# Substitutions in a minibinder against a Sodalis ANR family regulator

The target is an ANR family transcriptional regulator from Sodalis, or possibly one domain of it. Its site is mostly helical, with aromatic and aliphatic side chains lying among several arginines. All structures and outcomes here are computed with a structural model and have not been verified by measurement.

Target sequence: MNRSLYAHIADSAAQCERHGHFDEAESLWRQASEQAVQQENRDWTALRARVCEARRRFLAACPARVKNGGVA

Starting minibinder, 83 residues: SLSDAEDRKLKEEEVEEARELFLALVKRIRKLVKAKPAPEGLKKKAFEKLDEIEKAVKKVTADTYEAFDDLDEKLEEIMNQFS

Predicted starting complex, target first:
């Protein structure tokens, strides 16, 4: 099974995002964007990184007692 | 919290930005679906799902921010189907 580096990184980003690790997910989406050959994938992953950034900023605005389960 | 009003204001600003980003994702996926050769019924169902997602994005508030998790997953599914 041959998966591109792009696909591997994007899968990892999605996993981190589902676990609430938005800082790590953002980094991985930007790395996927650097590996993307097609402009469609580059634009998609850049938008996903921005979504992760926004979600991270939302959590930072809610400093309630989060147990660090989402720390990368 | 010492300043609940400041916290609420920050949350509202982040939700607004997230809504705009999700609407941008929807727009990009509509473009992808329109351009890809696929059965017309499949495209019609994808556009219907995108319409539902767009409506739901517009309804997300700071109190329901977690709704973006489900919407994100649905957008990824459509993206993967047509990529």
């Amino acid at each position: 099974m041959n998966r591109s580096l792009y696909a591997h990184i994007a899968d990892s980003a999605a996993q981190c995002e589902r676990h609430g690790h938005f800082d790590e997910a953002e980094s991985l989406w930007r790395q996927a964007s650097e590996q993307a050959v097609q402009q469609e994938n580059r634009d998609w992953t850049a938008l996903r990184a921005r979504v992760c950034e926004a979600r991270r900023r939302f959590l930072a605005a809610c400093p309630a007692r989060v147990k660090n389960g989402g720390v990368a | 919290s010492l300043s609940d009003a400041e916290d609420r204001k920050l949350k509202e600003e982040e939700v607004e930005e997230a809504r705009e980003l999700f609407l941008a994702l929807v727009k990009r996926i509509r473009k992808l679906v329109k351009a890809k050769p696929a059965p017309e019924g499949l495209k019609k169902k994808a556009f219907e799902k995108l319409d539902e997602i767009e409506k739901a994005v517009k309804k997300v508030t700071a109190d329901t921010y977690e709704a973006f998790d489900d919407l994100d997953e649905k957008l990824e599914e459509i993206m993967n189907q047509f990529s």

Each mutant is made from, and compared with, the working design, meaning the best binder so far.

## Aspartate 69 to lysine

Asp69, on the binder's third helix, forms a salt bridge with target Arg55. With lysine there, predicted affinity falls. The complex cannot be modelled reliably, but trading an attraction for two neighbouring positive charges is a likely cause.

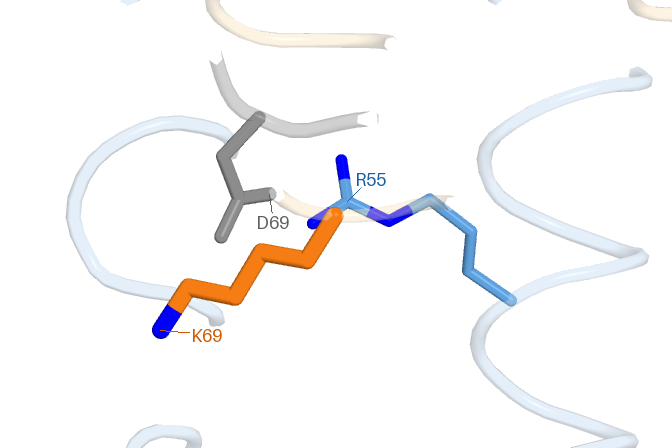
Aspartate 69 to lysine beside target Arg55, with the old side chain gray, the new one orange and target residues blue. These views use one predicted model apiece and draw its polar contacts as dashes; the discussion ignores those that don't recur across predictions.

## Aspartate 72 to alanine

On the same helix, Asp72 pairs with target Arg48 while lying near the like charge of target Glu17. Alanine is predicted to be harmful. Its contacts are uncertain, though a methyl group may be too small to replace the lost interaction.

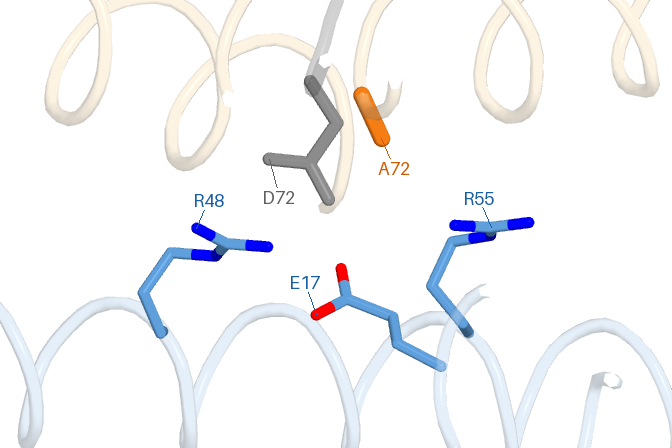
Aspartate 72 to alanine, with target Glu17, Arg48 and Arg55.

## Aspartate 69 to methionine

Methionine puts an uncharged chain in place of the acid facing target Arg55. The mutant scores below the working design and has no dependable placement. Since a neutral residue also loses ground, the salt bridge itself probably matters.

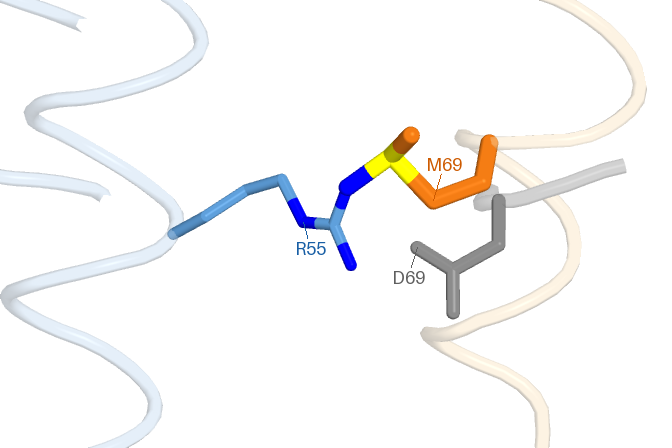
Aspartate 69 to methionine, next to target Arg55.

## Alanine 62 to leucine and leucine 75 to histidine

Ala62, in a binder loop, rests against target Phe58, and Leu75 on the third helix grazes target Trp44. The pair is predicted to be harmless but brings no gain, so it is not kept. Leu62 still meets Phe58 and His75 only brushes target Trp44 and Arg48, leaving the interface much as it was.

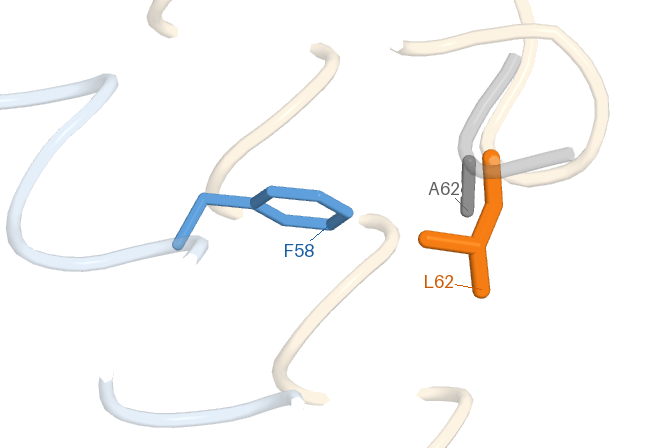
Alanine 62 to leucine, with target Phe58.

## Aspartate 7 to tyrosine

Asp7, early in the binder's first helix, makes marginal contact with target Ala61. Predicted affinity holds about level with tyrosine. The ring lies against target Ala61 and Pro63, and binder Leu10 closes on Ala61, but these added contacts apparently count for little. Asp7 stays.

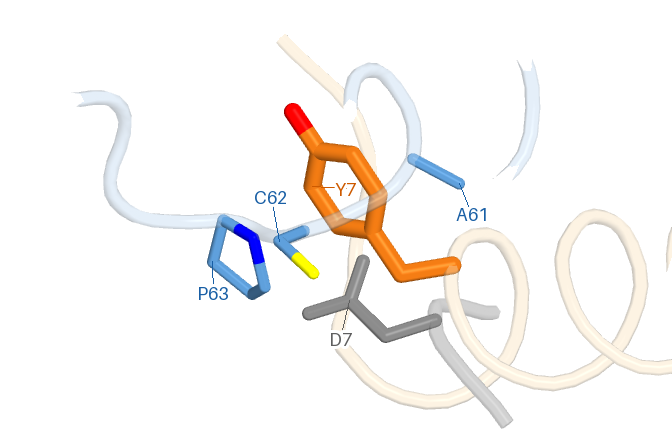
Aspartate 7 to tyrosine, near target Ala61, Cys62 and Pro63.

## Tyrosine 65 to glutamine

Tyr65 on the third helix touches target Arg55 and Phe58. The glutamine mutant scores about the same and is set aside. It retains only the Phe58 contact, suggesting that an aromatic ring is not essential here.

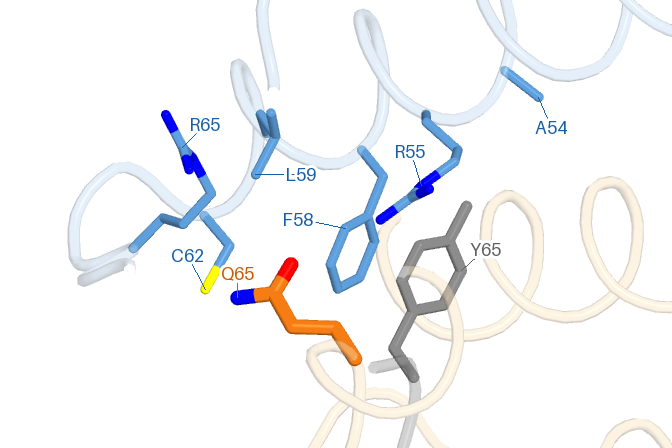
Tyrosine 65 to glutamine, among target residues including Arg55 and Phe58.

## Alanine 24 to tryptophan and isoleucine 29 to valine

In the first helix, Ala24 meets target Leu47 and Ile29 meets target Trp44. When both change, the modelled interaction gets weaker, and no trustworthy arrangement emerges. Tryptophan may crowd Leu47, or valine may cover less of Trp44; the effects cannot be separated.

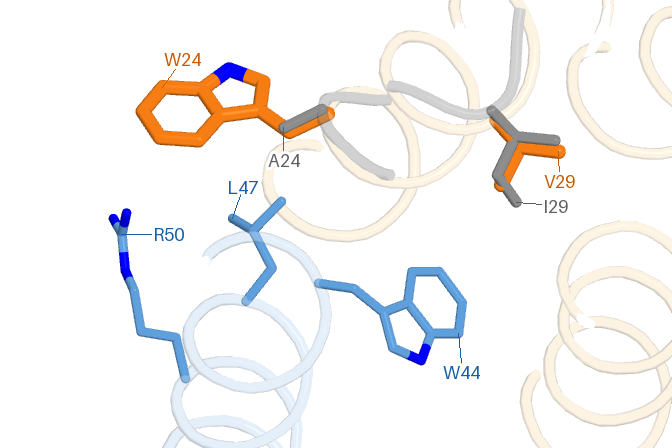
Alanine 24 to tryptophan and isoleucine 29 to valine, with target Trp44, Leu47 and Arg50.

## Alanine 35 to lysine and tyrosine 65 to valine

Ala35 in the first helix has no consistent target contact, whereas Tyr65 leans on target Arg55 and Phe58. The result is a predicted loss, with the geometry unresolved. Valine is short and poorly suited to helices, but the lysine could also contribute.

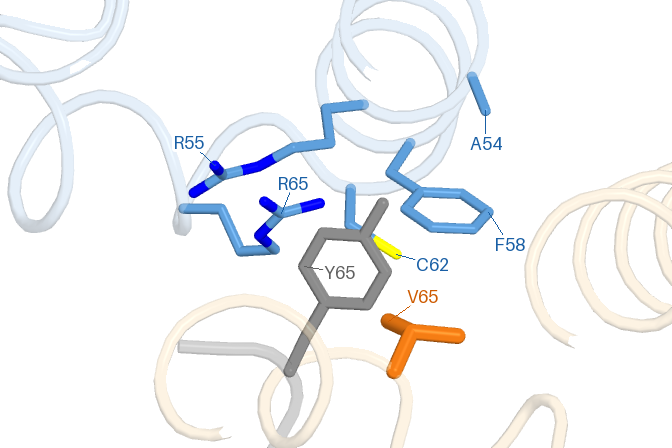
Tyrosine 65 to valine, with nearby target residues including Arg55 and Phe58.

## Leucine 25 to glutamate

Leu25 on the first helix nestles among target Trp44, Leu47 and Arg48. Predicted affinity falls with glutamate. No reliable structure shows why, but burying a charge in this largely nonpolar patch is probably costly.

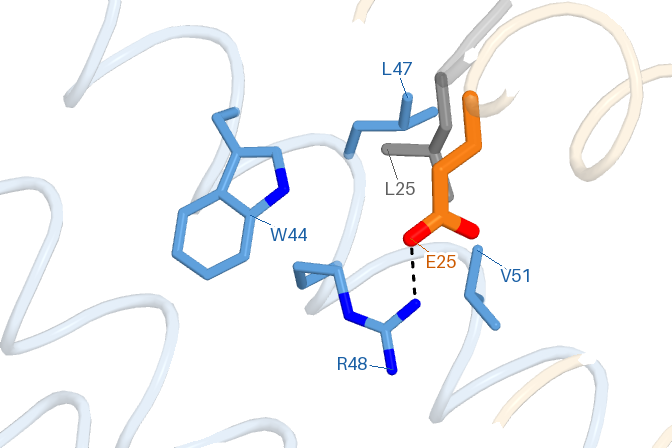
Leucine 25 to glutamate, amid target Trp44, Leu47, Arg48 and Val51.

## Leucine 32 to methionine and aspartate 72 to leucine

Leu32 in the first helix just reaches target Glu40, and binder Asp72 bridges to target Arg48. This mutant scores below the working design. Its placement is uncertain, so contacts cannot explain the loss or assign it to either substitution.

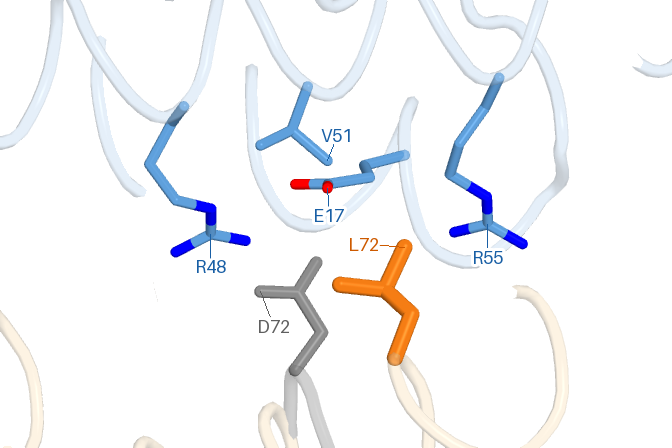
Aspartate 72 to leucine, with target Glu17, Arg48, Val51 and Arg55.

## Tyrosine 65 to tryptophan

Tryptophan enlarges the binder ring that contacts target Arg55 and Phe58. The substitution is predicted to be harmful and yields no convincing complex. As glutamine is tolerated, the position may accept a flexible chain more readily than extra rigid bulk.

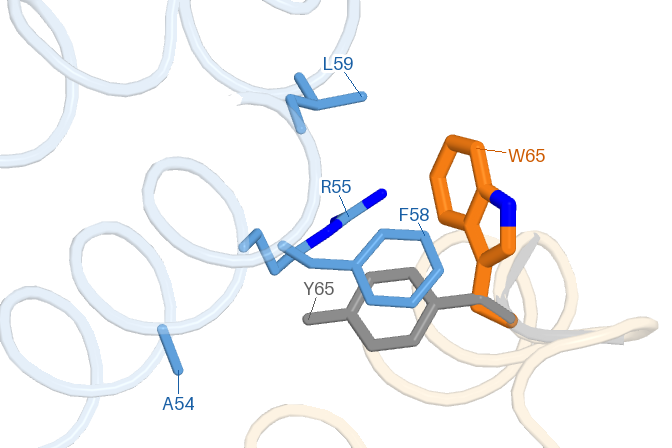
Tyrosine 65 to tryptophan, overlaid on the earlier design's pose, with target Ala54, Arg55, Phe58 and Leu59.

## Aspartate 7 to arginine

Arginine replaces the short binder acid that skims target Ala61. Predicted affinity rises, and this becomes the working design. Arg7 reaches target Pro63, while binder Glu14 loses its salt bridge to target Arg57. Tyrosine also reaches Pro63 without benefit, so that contact alone does not explain the gain.

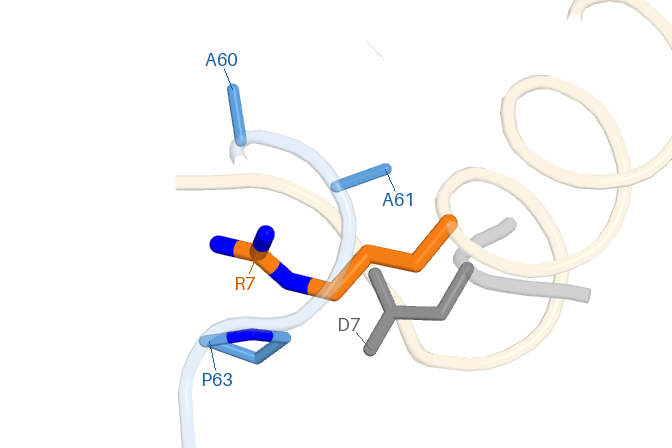
Aspartate 7 to arginine, beside target Ala60, Ala61 and Pro63.

## Leucine 10 to valine and leucine 21 to glutamate

Along the first helix, Leu10 lightly touches target Ala61, and Leu21 sits against target Arg50 and Val51. The pair brings a large predicted loss, with no settled binding geometry. A charge against Val51 is a plausible cause, although neither substitution is tested alone.

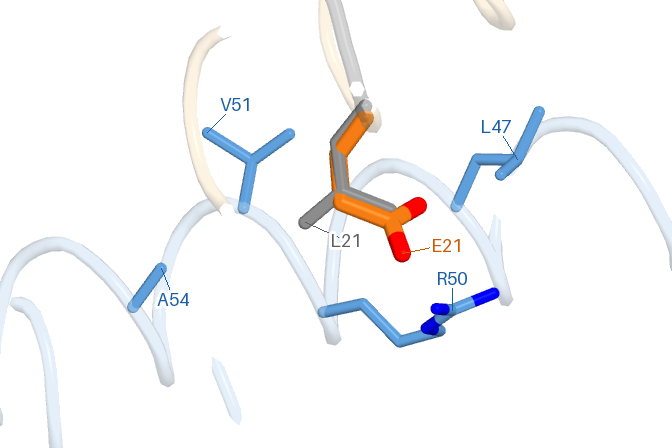
Leucine 21 to glutamate, overlaid on the earlier design's pose, with target Leu47, Arg50, Val51 and Ala54.

## Glutamate 14 to lysine

Glu14 in the first helix lies along target Arg57 and Phe58. With lysine, the modelled interaction gets much weaker. The new contacts cannot be established, but repulsion from Arg57 is a reasonable inference.

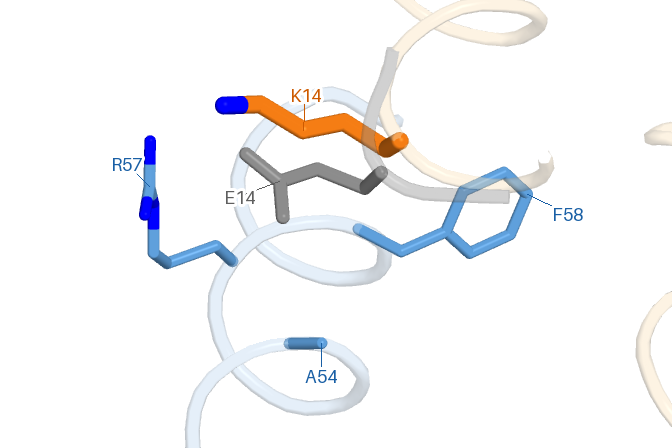
Glutamate 14 to lysine, with target Ala54, Arg57 and Phe58.

## Glutamate 14 to tyrosine and methionine 79 to phenylalanine

Binder Glu14 contacts target Arg57 and Phe58, while Met79 on the third helix contacts target Trp44. The mutant scores far above the working design, and both substitutions are carried forward.

Tyr14 lies against target Ala54, Arg55 and Phe58, and Phe79 against target Asn41 and Trp44. Near the binder's amino terminus, Leu2 now meets target Cys62, Asp4 pairs with target Arg65, and Arg7 hydrogen bonds to the backbone of target Pro63. Binder Lys11 leaves target Ala61 and Cys62, and binder Val15 leaves Phe58. Broad rings probably suit both aromatic patches, but the credit cannot be divided.

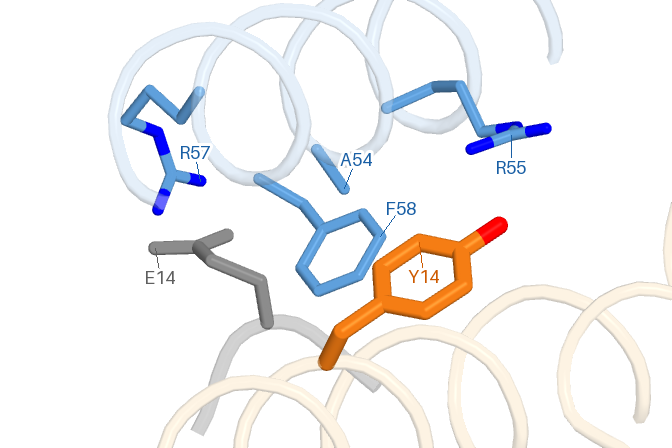
Glutamate 14 to tyrosine, with target Ala54, Arg55, Arg57 and Phe58.

## Aspartate 72 to isoleucine

Binder Asp72 still pairs with target Arg48, close to target Glu17. Isoleucine is predicted to be helpful and joins the working design. It rests against Arg48, binder Glu76 loses its packing there, and binder Glu73 gains packing and a salt bridge with target Arg18. Removing an acid near Glu17 while still covering Arg48 may explain the gain. The earlier leucine mutant differs in background and carries a second substitution, so it is not directly comparable.

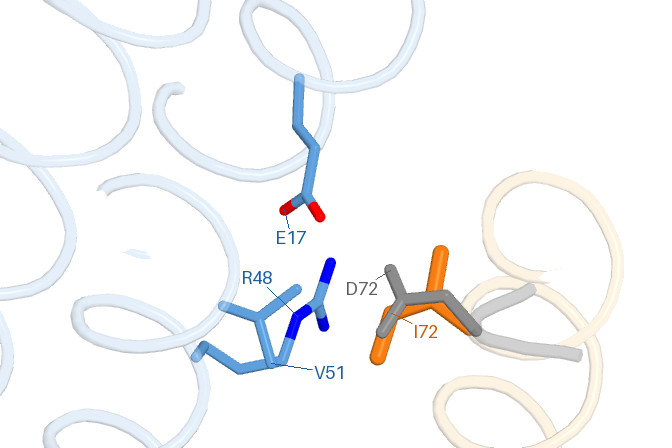
Aspartate 72 to isoleucine, with target Glu17, Arg48 and Val51.

## Phenylalanine 79 to isoleucine

Binder Phe79 spans target Asn41 and Trp44. Predicted affinity falls sharply with isoleucine, which reaches only Trp44. Binder Leu10 also loses target Phe58, and binder Glu73 loses target Arg18. The ring's reach and flat face probably help seat the whole binder, and Phe79 stays.

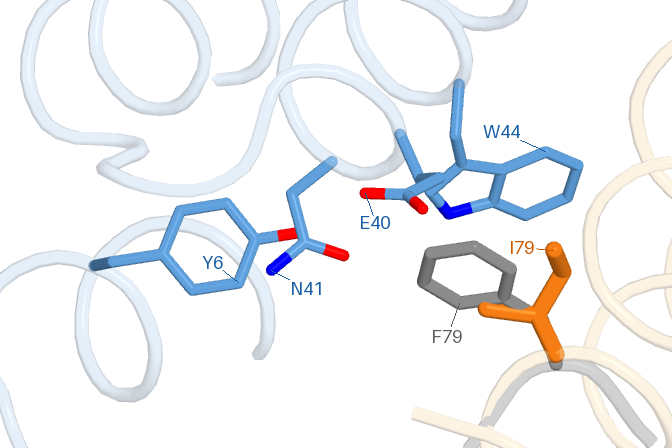
Phenylalanine 79 to isoleucine, with target Tyr6, Glu40, Asn41 and Trp44.

## Isoleucine 72 to arginine

Binder Ile72 lies against target Arg48. Arginine leaves predicted affinity essentially unchanged and is not adopted. It touches Arg48 and forms a salt bridge with target Glu17, while binder Phe79 loses target Asn41. Attraction to Glu17 may be offset by repulsion from Arg48.

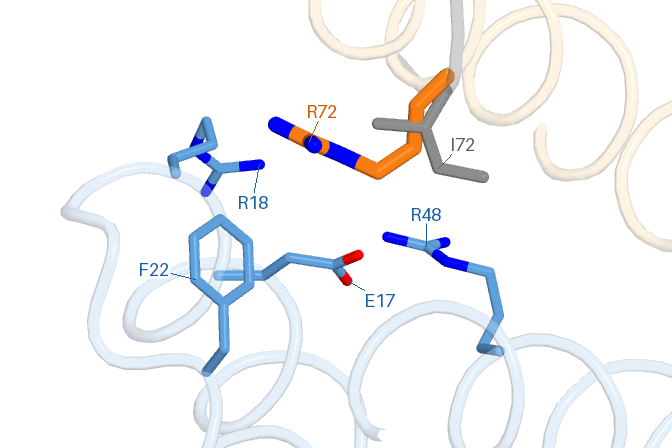
Isoleucine 72 to arginine, with target Glu17, Arg18, Phe22 and Arg48.

## The final design and what the predictions favor

The best design combines aspartate 7 to arginine, glutamate 14 to tyrosine, aspartate 72 to isoleucine and methionine 79 to phenylalanine. It scores far above the start, and its interface is modelled with confidence.

Final sequence: SLSDAERRKLKEEYVEEARELFLALVKRIRKLVKAKPAPEGLKKKAFEKLDEIEKAVKKVTADTYEAFDDLIEKLEEIFNQFS

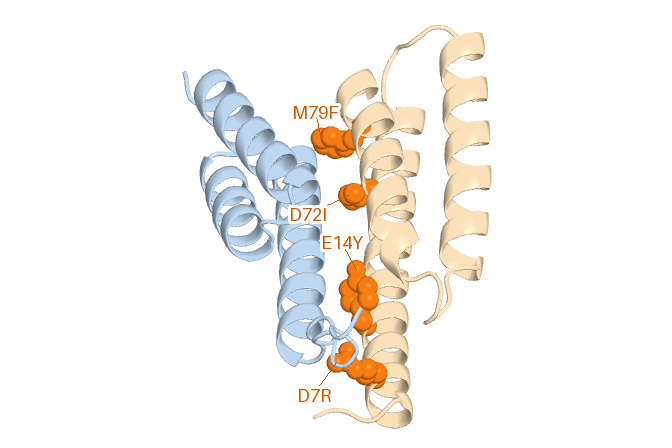
The final complex, with the target pale blue, the binder pale orange and side chains that differ from the start as orange spheres.

The predictions favor a nonpolar first-helix face, with Leu21, Phe22, Ala24, Leu25 and Ile29 covering target Trp44, Leu47 and Val51. Aromatic binder residues flank it: Tyr14 by target Phe58, and Phe79 by target Asn41 and Trp44. Binder acids meet the target's arginines, most clearly Asp69 at Arg55, with Glu73 and Glu76 at Arg18.

In the final background, binder position 72 does about equally well with isoleucine or arginine. Position 7 favors arginine, and position 65 accepts tyrosine or glutamine. The predictions argue against lysine at 14, glutamate at 25 and probably 21, tryptophan at 65, losing the acid at 69, alanine at 72, and trading the ring at 79 for isoleucine.